# Refining a minibinder against a STAS-like domain

A lysine projects from one of the target's helices and meets two acidic side chains on the binder's sheet. The target is a STAS-like domain-containing protein from Weeksellaceae, and the binder is a 73-residue minibinder.

Target sequence: MKINILDIINSNLATNIEDGINVFNAIKEINPDSLILSFEGIKRISTAFLNESIGQYALIYNNVNTNNFVFPEDKPMFKFKVEDIIENALLGDQYDELVDNMIVSL

Starting binder: GYRLNPDVKRFKSEEAARAAIERLAAQPGIEVLEVEVYDDSEVEPGYALVIDVAIKDPKGRPRALELKVRKAN

Folding the sequences together gives this model.
Amino acid sequence: MKINILDIINSNLATNIEDGINVFNAIKEINPDSLILSFEGIKRISTAFLNESIGQYALIYNNVNTNNFVFPEDKPMFKFKVEDIIENALLGDQYDELVDNMIVSL
Amino acid sequence: GYRLNPDVKRFKSEEAARAAIERLAAQPGIEVLEVEVYDDSEVEPGYALVIDVAIKDPKGRPRALELKVRKAN
């Protein structure tokens, strides 16, 4: 059950909400244990895209992780962004308290 | 801030955004792991650059910030 984001959005820029919704709709019925989500061919991802795709997916399933995800070797930031989105979705309001304590100084 | 809270900060210039990263890096318990810069002038209206910053927070948790830099006008 490998899902290639590039094939879903027909673009190497994963930066808008509509593309995020399309990815979510493609993966929402796949159990996290069976999903291989691939970012190969993607040059840019945004928080807006990730919230609507992987963030929404993590709200449905409480065992989402990146162990089966495929990231381009030259894009180490992608895994960081995806892991942050997943953690944010799983912690909910508790995540906000942690972020407020750390980020408010910016 | 919510389960889908974007860690997005908006800046008037690249210099301002980089100064904020320096202040963040100087805070106790913060480790900056990665900084990537993208030219998004044709991707998101009103912004010229996006800077992705990966950090480790004081509890060792990975966090990702997305800093948006306004066009120079």

That lysine is Lys81, and its partners are binder Asp52 and Glu66. Beside it, target Met77 and Phe80 offer a hydrophobic surface to the binder's strands. Each mutant is built on the running best, initially the starting binder, and compared with it. Nothing here has been measured: structures and outcomes alike are a model's predictions.

## 1. K59R

Binder Lys59 sits in a loop and rests against target Leu98. With arginine there, the mutant performs about the same in silico, and the replacement is not kept. Arg59 finds no steady partner, while binder Asp57 now touches target Val99, perhaps trading one small contact for another.

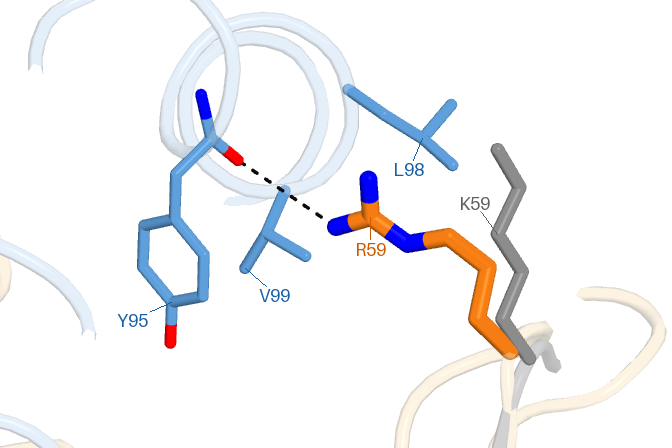
K59R, with the old side chain in gray, the new one in orange, and target Tyr95, Leu98 and Val99 in blue. These views use one predicted model apiece and draw its polar contacts as dashes; the text goes by what most predictions agree on, which may be fewer bonds.

## 2. E66R

Binder Glu66, on strand 4, forms a salt bridge with target Lys81 and hydrogen-bonds to the side chain and backbone of target Thr47. The arginine mutant underperforms badly in silico and cannot be placed on the target with confidence. A likely reason is that arginine cannot accept those hydrogen bonds and brings positive charge up to Lys81.

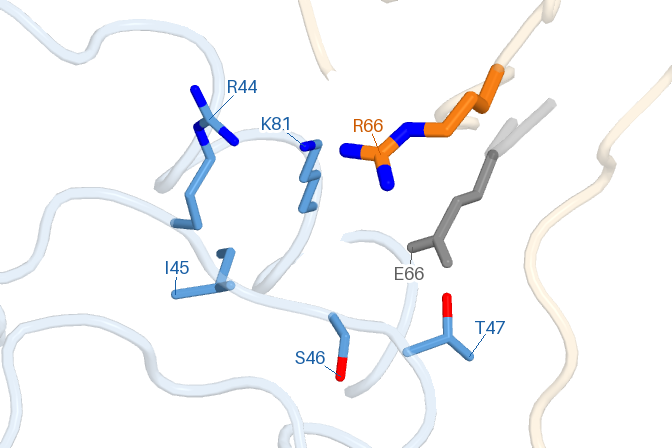
E66R with target Arg44, Ile45, Ser46, Thr47 and Lys81.

## 3. P62I

Also on strand 4, binder Pro62 lies against target Phe80. The isoleucine mutant outperforms the starting binder in silico and becomes the running best. Ile62 keeps the contact, and binder Glu34 now reaches Phe80 too. Isoleucine probably helps because its branched hydrophobic side chain suits both an aromatic neighbor and a strand, where proline fits poorly.

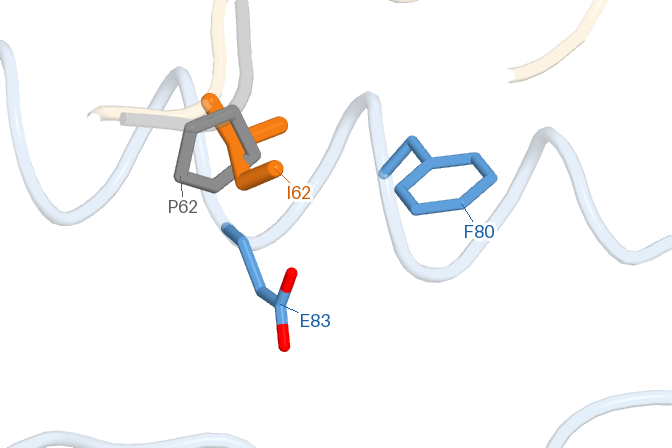
P62I with target Phe80 and Glu83.

## 4. L4M

Methionine replaces binder Leu4, a loop residue that only grazes target Asn51 in the running best. The prediction hardly moves, so leucine stays. Met4 grazes the same residue, suggesting that neither side chain is buried enough to matter.

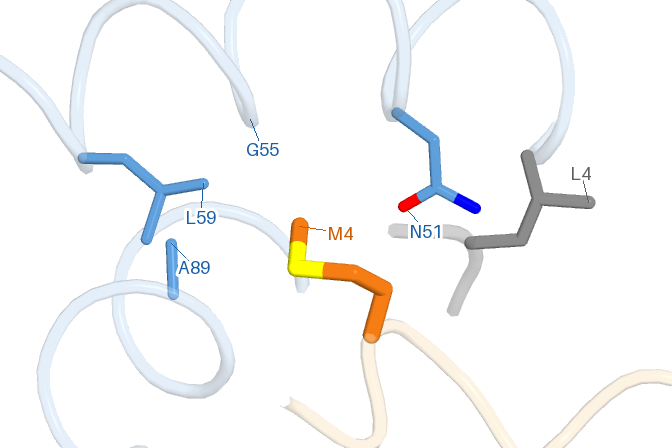
L4M, with the old binder laid onto the new pose, near target Asn51, Gly55, Leu59 and Ala89.

## 5. R10E and K59R

Binder Arg10, on strand 1, has no steady target contact, and binder Lys59 still leans on target Leu98. With both replaced, the mutant outperforms the running best by a wide margin in silico, and both replacements are carried forward.

Glu10 has no steady partner either, but Arg59 forms a salt bridge with target Asp96. Binder Asn5 gains a hydrogen bond to target Asp84 and binder Glu36 a salt bridge with target Lys75, while binder Asp40 loses its bridge to target Arg44. K59R alone made no difference to the starting binder, so the gain may come from R10E acting indirectly or from the combination.

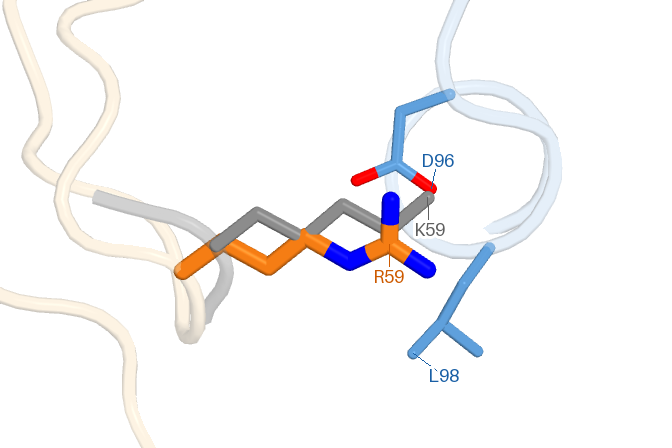
K59R with target Asp96 and Leu98.

## 6. R23H

Binder Arg23, on the helix, just brushes target Leu106. Histidine comes out level in silico and is not adopted. His23 sits more fully against Leu106, but this is the target's terminal residue, where extra contact may be worth little.

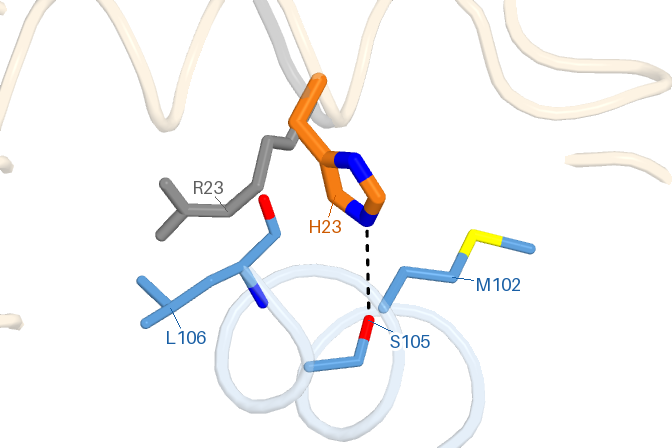
R23H with target Met102, Ser105 and Leu106.

## 7. L24I

Next along the helix, binder Leu24 rests on target Leu106. Exchanging it for isoleucine makes no real difference in silico, and the running best stands. Ile24 keeps the same contact, as might be expected of a hydrophobic side chain of equal size.

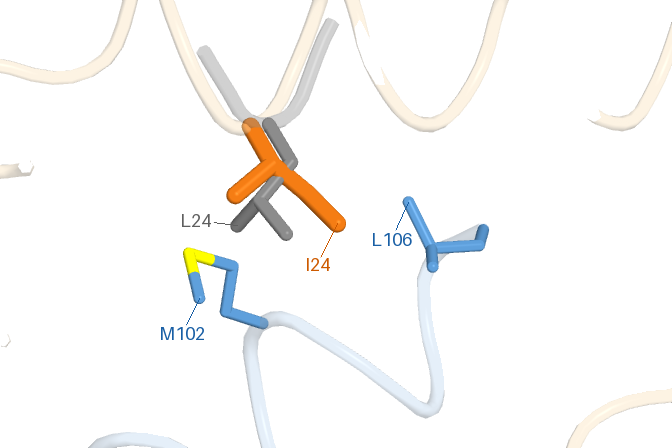
L24I with target Met102 and Leu106.

## 8. R59N

Asparagine replaces binder Arg59, the loop residue salt-bridged to target Asp96. The mutant matches the running best in silico, so arginine remains. Asn59 hydrogen-bonds to Asp96, and binder Arg61 gains links to target Asp84 and Asn88. The bridge from position 59 thus seems replaceable, a warning against crediting it with the whole gain of mutant 5.

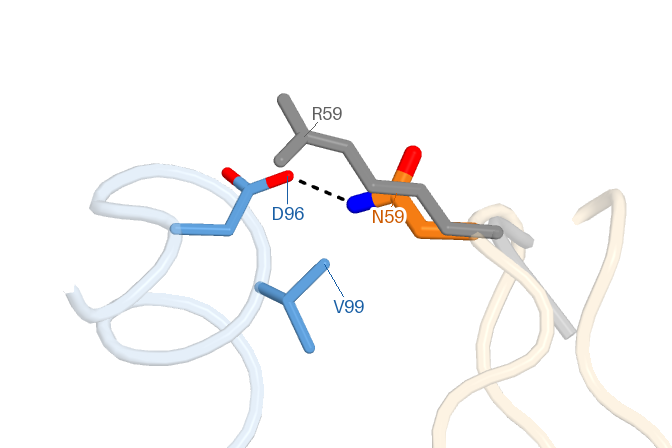
R59N with target Asp96 and Val99.

## 9. R23K and S41D

Binder Arg23 skims target Leu106 from the helix, and binder Ser41 skims target Leu13 from a loop. In silico the double replacement is neutral, and neither change is kept. Lys23 lightly touches target Ser105 and Leu106, and Asp41 is just as marginal against Leu13. Both positions appear too peripheral for these changes to count.

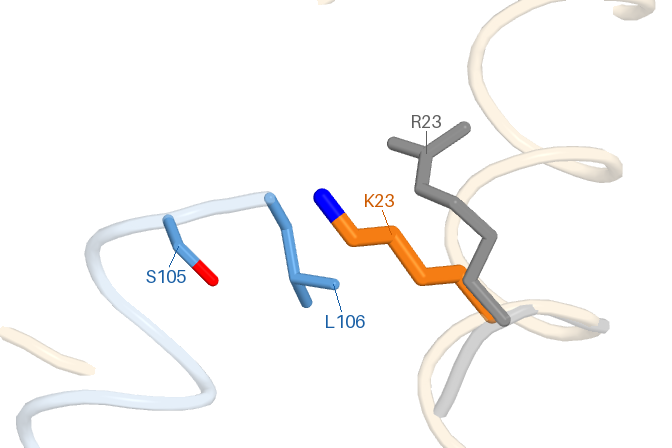
R23K with target Ser105 and Leu106.

## 10. R3F and E44S

These replacements fall on two loop residues that form salt bridges, binder Arg3 with target Asp100 and binder Glu44 with target Arg44. The mutant underperforms heavily in silico. Phe3 only grazes target Asn51, and Ser44 makes no lasting contact. Losing two charge pairs is a plausible cause, even though binder Asp40 picks up target Arg44, but the cost cannot be divided between the replacements.

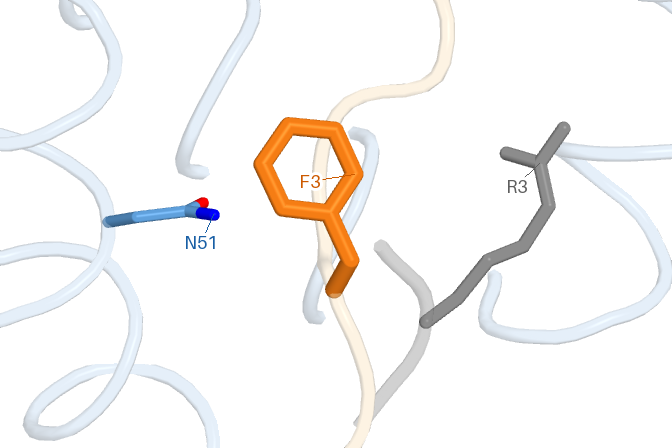
R3F near target Asn51, with the old binder laid onto the new pose.

## 11. L24F

Binder Leu24, the helix residue against target Leu106, now becomes phenylalanine. In silico, this mutant falls far below the running best. The ring lies on target Met102 and Ile103 instead, and binder Ala20 also loses its contact with Leu106. Since isoleucine is tolerated here, the trouble is probably the ring's bulk, which may alter how the target's terminal helix sits.

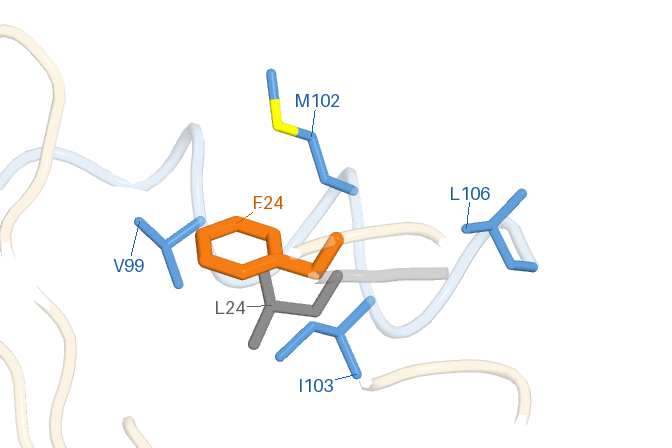
L24F with target Val99, Met102, Ile103 and Leu106.

## 12. A54T and E66Q

Binder Ala54, on strand 3, nestles against target Met77 and Phe80. Binder Glu66 by now bridges target Arg44 and Lys81 while hydrogen-bonding to target Thr47. The double mutant strongly underperforms in silico, and the binder shifts on the target.

Thr54 touches Met77 and Lys81 but not Phe80, and Gln66 scarcely reaches target Thr47 and Ala48. Glutamine lacks the charge for salt bridges, and threonine may crowd a tight spot; either or both could be responsible.

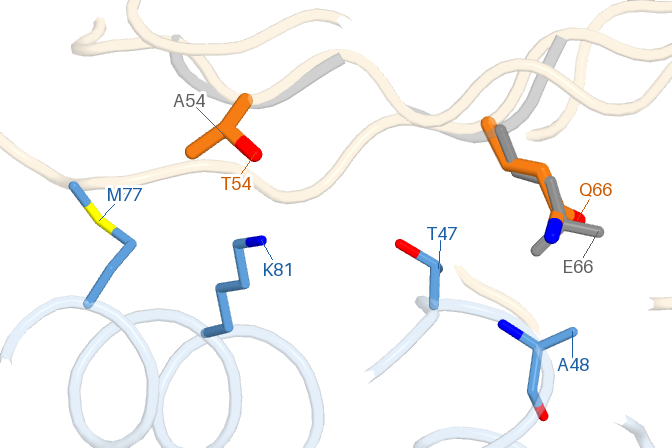
E66Q and A54T, with the old binder laid onto the new pose, near target Thr47, Ala48, Met77 and Lys81.

## 13. E34R

On strand 2, binder Glu34 lies across target Pro76, Met77 and Phe80. Arginine here underperforms by a large margin in silico. Arg34 keeps Pro76 and Met77 but leaves Phe80, and binder Glu36 loses its bridge to target Lys75. A positive charge is probably unwelcome beside a patch flanked by target Lys75 and Lys81.

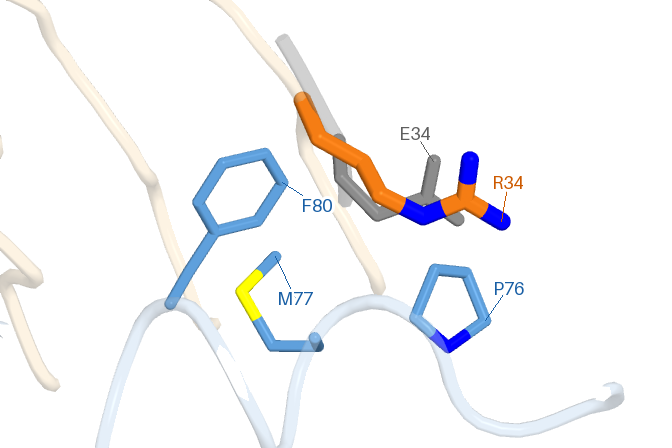
E34R with target Pro76, Met77 and Phe80.

## 14. I62V

Valine trims one carbon from binder Ile62, which meets target Phe80 from strand 4. The two designs are on a par in silico, and isoleucine is retained. Val62 still touches Phe80, supporting the idea that a branched, strand-friendly side chain matters more than its exact length.

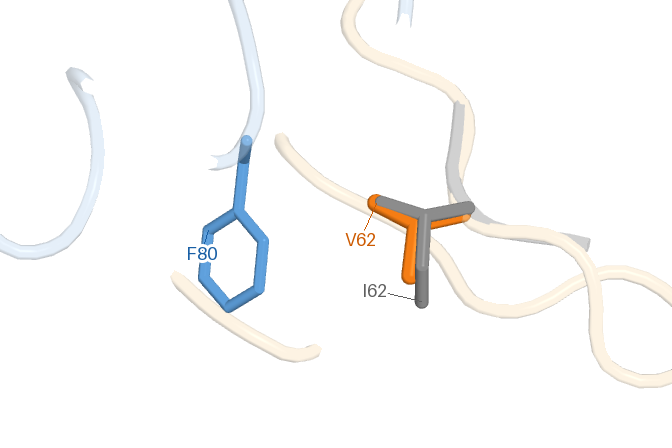
I62V with target Phe80.

## 15. Y2F and V53I

Binder Tyr2, in the opening loop, hydrogen-bonds to target Asn51 and rests on target Leu59 and Ala89. Binder Val53, on strand 3, hardly reaches target Met77. The mutant ties with the running best in silico and is set aside. Phe2 merely brushes target Glu52 and Gln56, and Ile53 stays marginal, so the tyrosine's contacts seem dispensable.

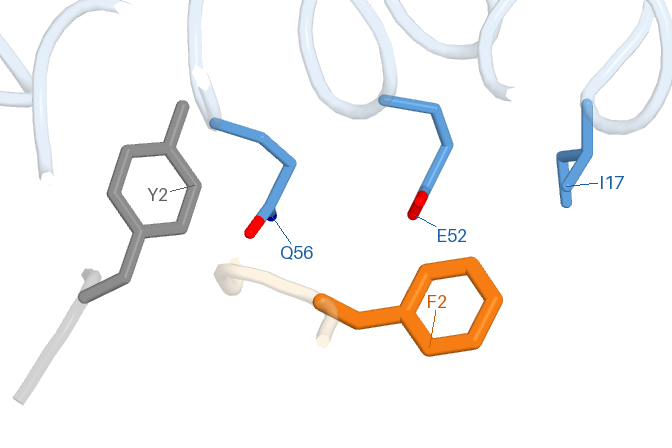
Y2F, with the old binder laid onto the new pose, near target Ile17, Glu52 and Gln56.

## 16. K9F and E34I

Binder Lys9, on strand 1, lies along target Ile103 and Val104, while binder Glu34 covers target Pro76, Met77 and Phe80. With both made hydrophobic, the mutant underperforms severely in silico.

Phe9 keeps only Ile103, whereas Ile34 keeps all its neighbors. Binder Asn5 switches its hydrogen bond from target Asp84 to target Asn51. These contacts do not clearly explain so large a drop, which could stem from either replacement.

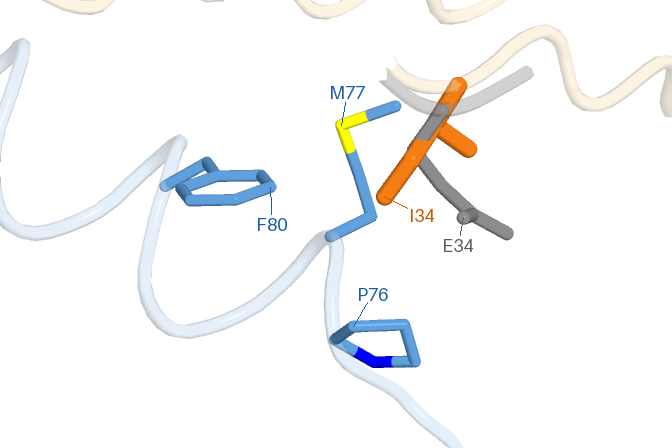
E34I with target Pro76, Met77 and Phe80.

## 17. D52W and A64D

Binder Asp52, on strand 3, touches target Met77 and pairs with target Lys81. Binder Ala64, on strand 4, fits against target Lys81 and Asp84, with a backbone hydrogen bond to the latter. This mutant greatly underperforms in silico, and no reliable complex emerges. Tryptophan removes a charge partner and adds bulk, while aspartate would put an acid beside Asp84. Either could disrupt the middle of the interface.

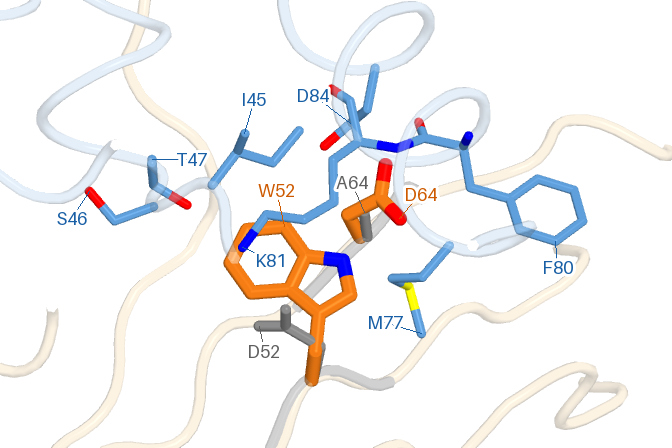
A64D and D52W, with the mutant laid onto the earlier design's pose, near target Thr47, Met77, Phe80, Lys81 and Asp84.

## 18. Y2G

Glycine removes the side chain of binder Tyr2, which contacts target Asn51, Leu59 and Ala89. Performance in silico is essentially unchanged, and tyrosine stays. Gly2 makes only glancing contacts, but binder Arg3 gains hydrogen bonds to target Asn88. The loop may compensate by settling differently.

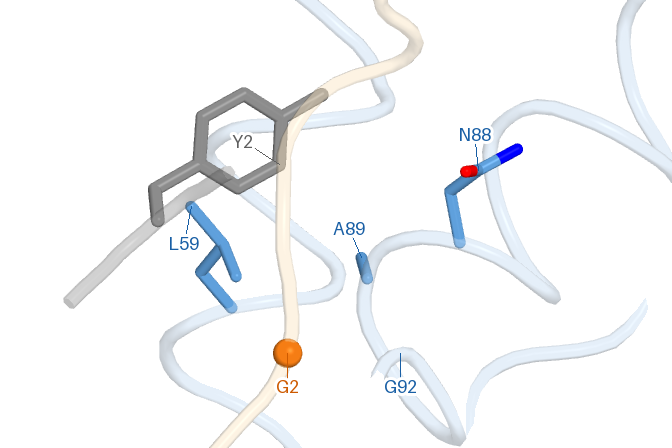
Y2G, with the old binder laid onto the new pose, near target Leu59, Asn88, Ala89 and Gly92.

## 19. Y2K and E34D

Lysine replaces binder Tyr2 beside target Asn51, Leu59 and Ala89, and aspartate shortens binder Glu34 over target Pro76, Met77 and Phe80. The mutant holds even in silico and is not taken up. Lys2 still rests on Leu59, while Asp34 touches Met77 and Phe80 and hydrogen-bonds to the Met77 backbone. Alongside mutants 13 and 16, this suggests that position 34 prefers an acid of either length.

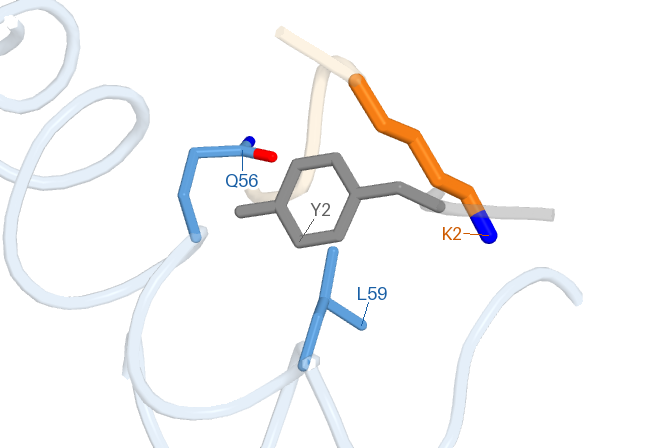
Y2K, with the old binder laid onto the new pose, near target Gln56 and Leu59.

## What the target wants from a binder

The best design overall is mutant 5, which carries R10E, K59R and P62I. It far outperforms the starting binder in silico, and its interface is predicted with confidence.

Final binder: GYRLNPDVKEFKSEEAARAAIERLAAQPGIEVLEVEVYDDSEVEPGYALVIDVAIKDPRGRIRALELKVRKAN

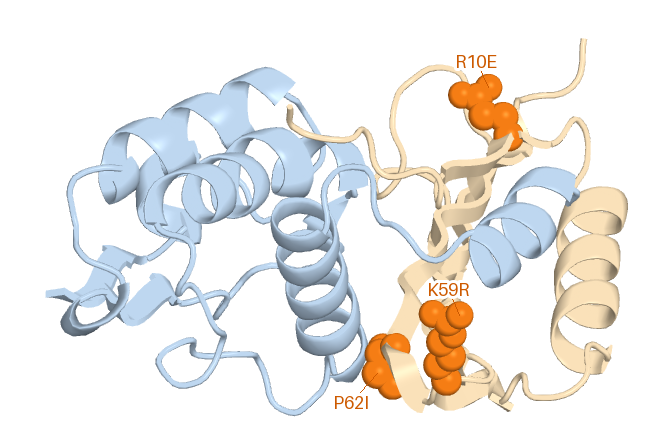
The whole final complex, with the target in pale blue, the binder in pale orange, and side chains that differ from the start as orange spheres.

The predictions favor acidic side chains on the binder's sheet, facing the target's basic residues. Binder Glu66 is the clearest case, reaching target Arg44, Thr47 and Lys81. Binder Asp52 shares Lys81, and binder position 34 does best with glutamate or aspartate. Against target Phe80, binder position 62 favors isoleucine or valine over proline, and against target Leu106, binder position 24 favors leucine or isoleucine.

Other preferences rest on paired replacements and are less certain. They include small side chains at binder positions 54 and 64, the salt bridges of binder Arg3 and Glu44, and binder Glu10 together with arginine or asparagine at position 59, facing target Asp96. Binder positions 2, 4, 23, 41 and 53 tolerate the replacements tried, with no predicted gain.

The predictions argue against arginine at binder positions 34 and 66 and an aromatic ring at 24. More tentatively, they disfavor added bulk at binder positions 52, 54 and 64, where the sheet lies close against the helix bearing target Lys81.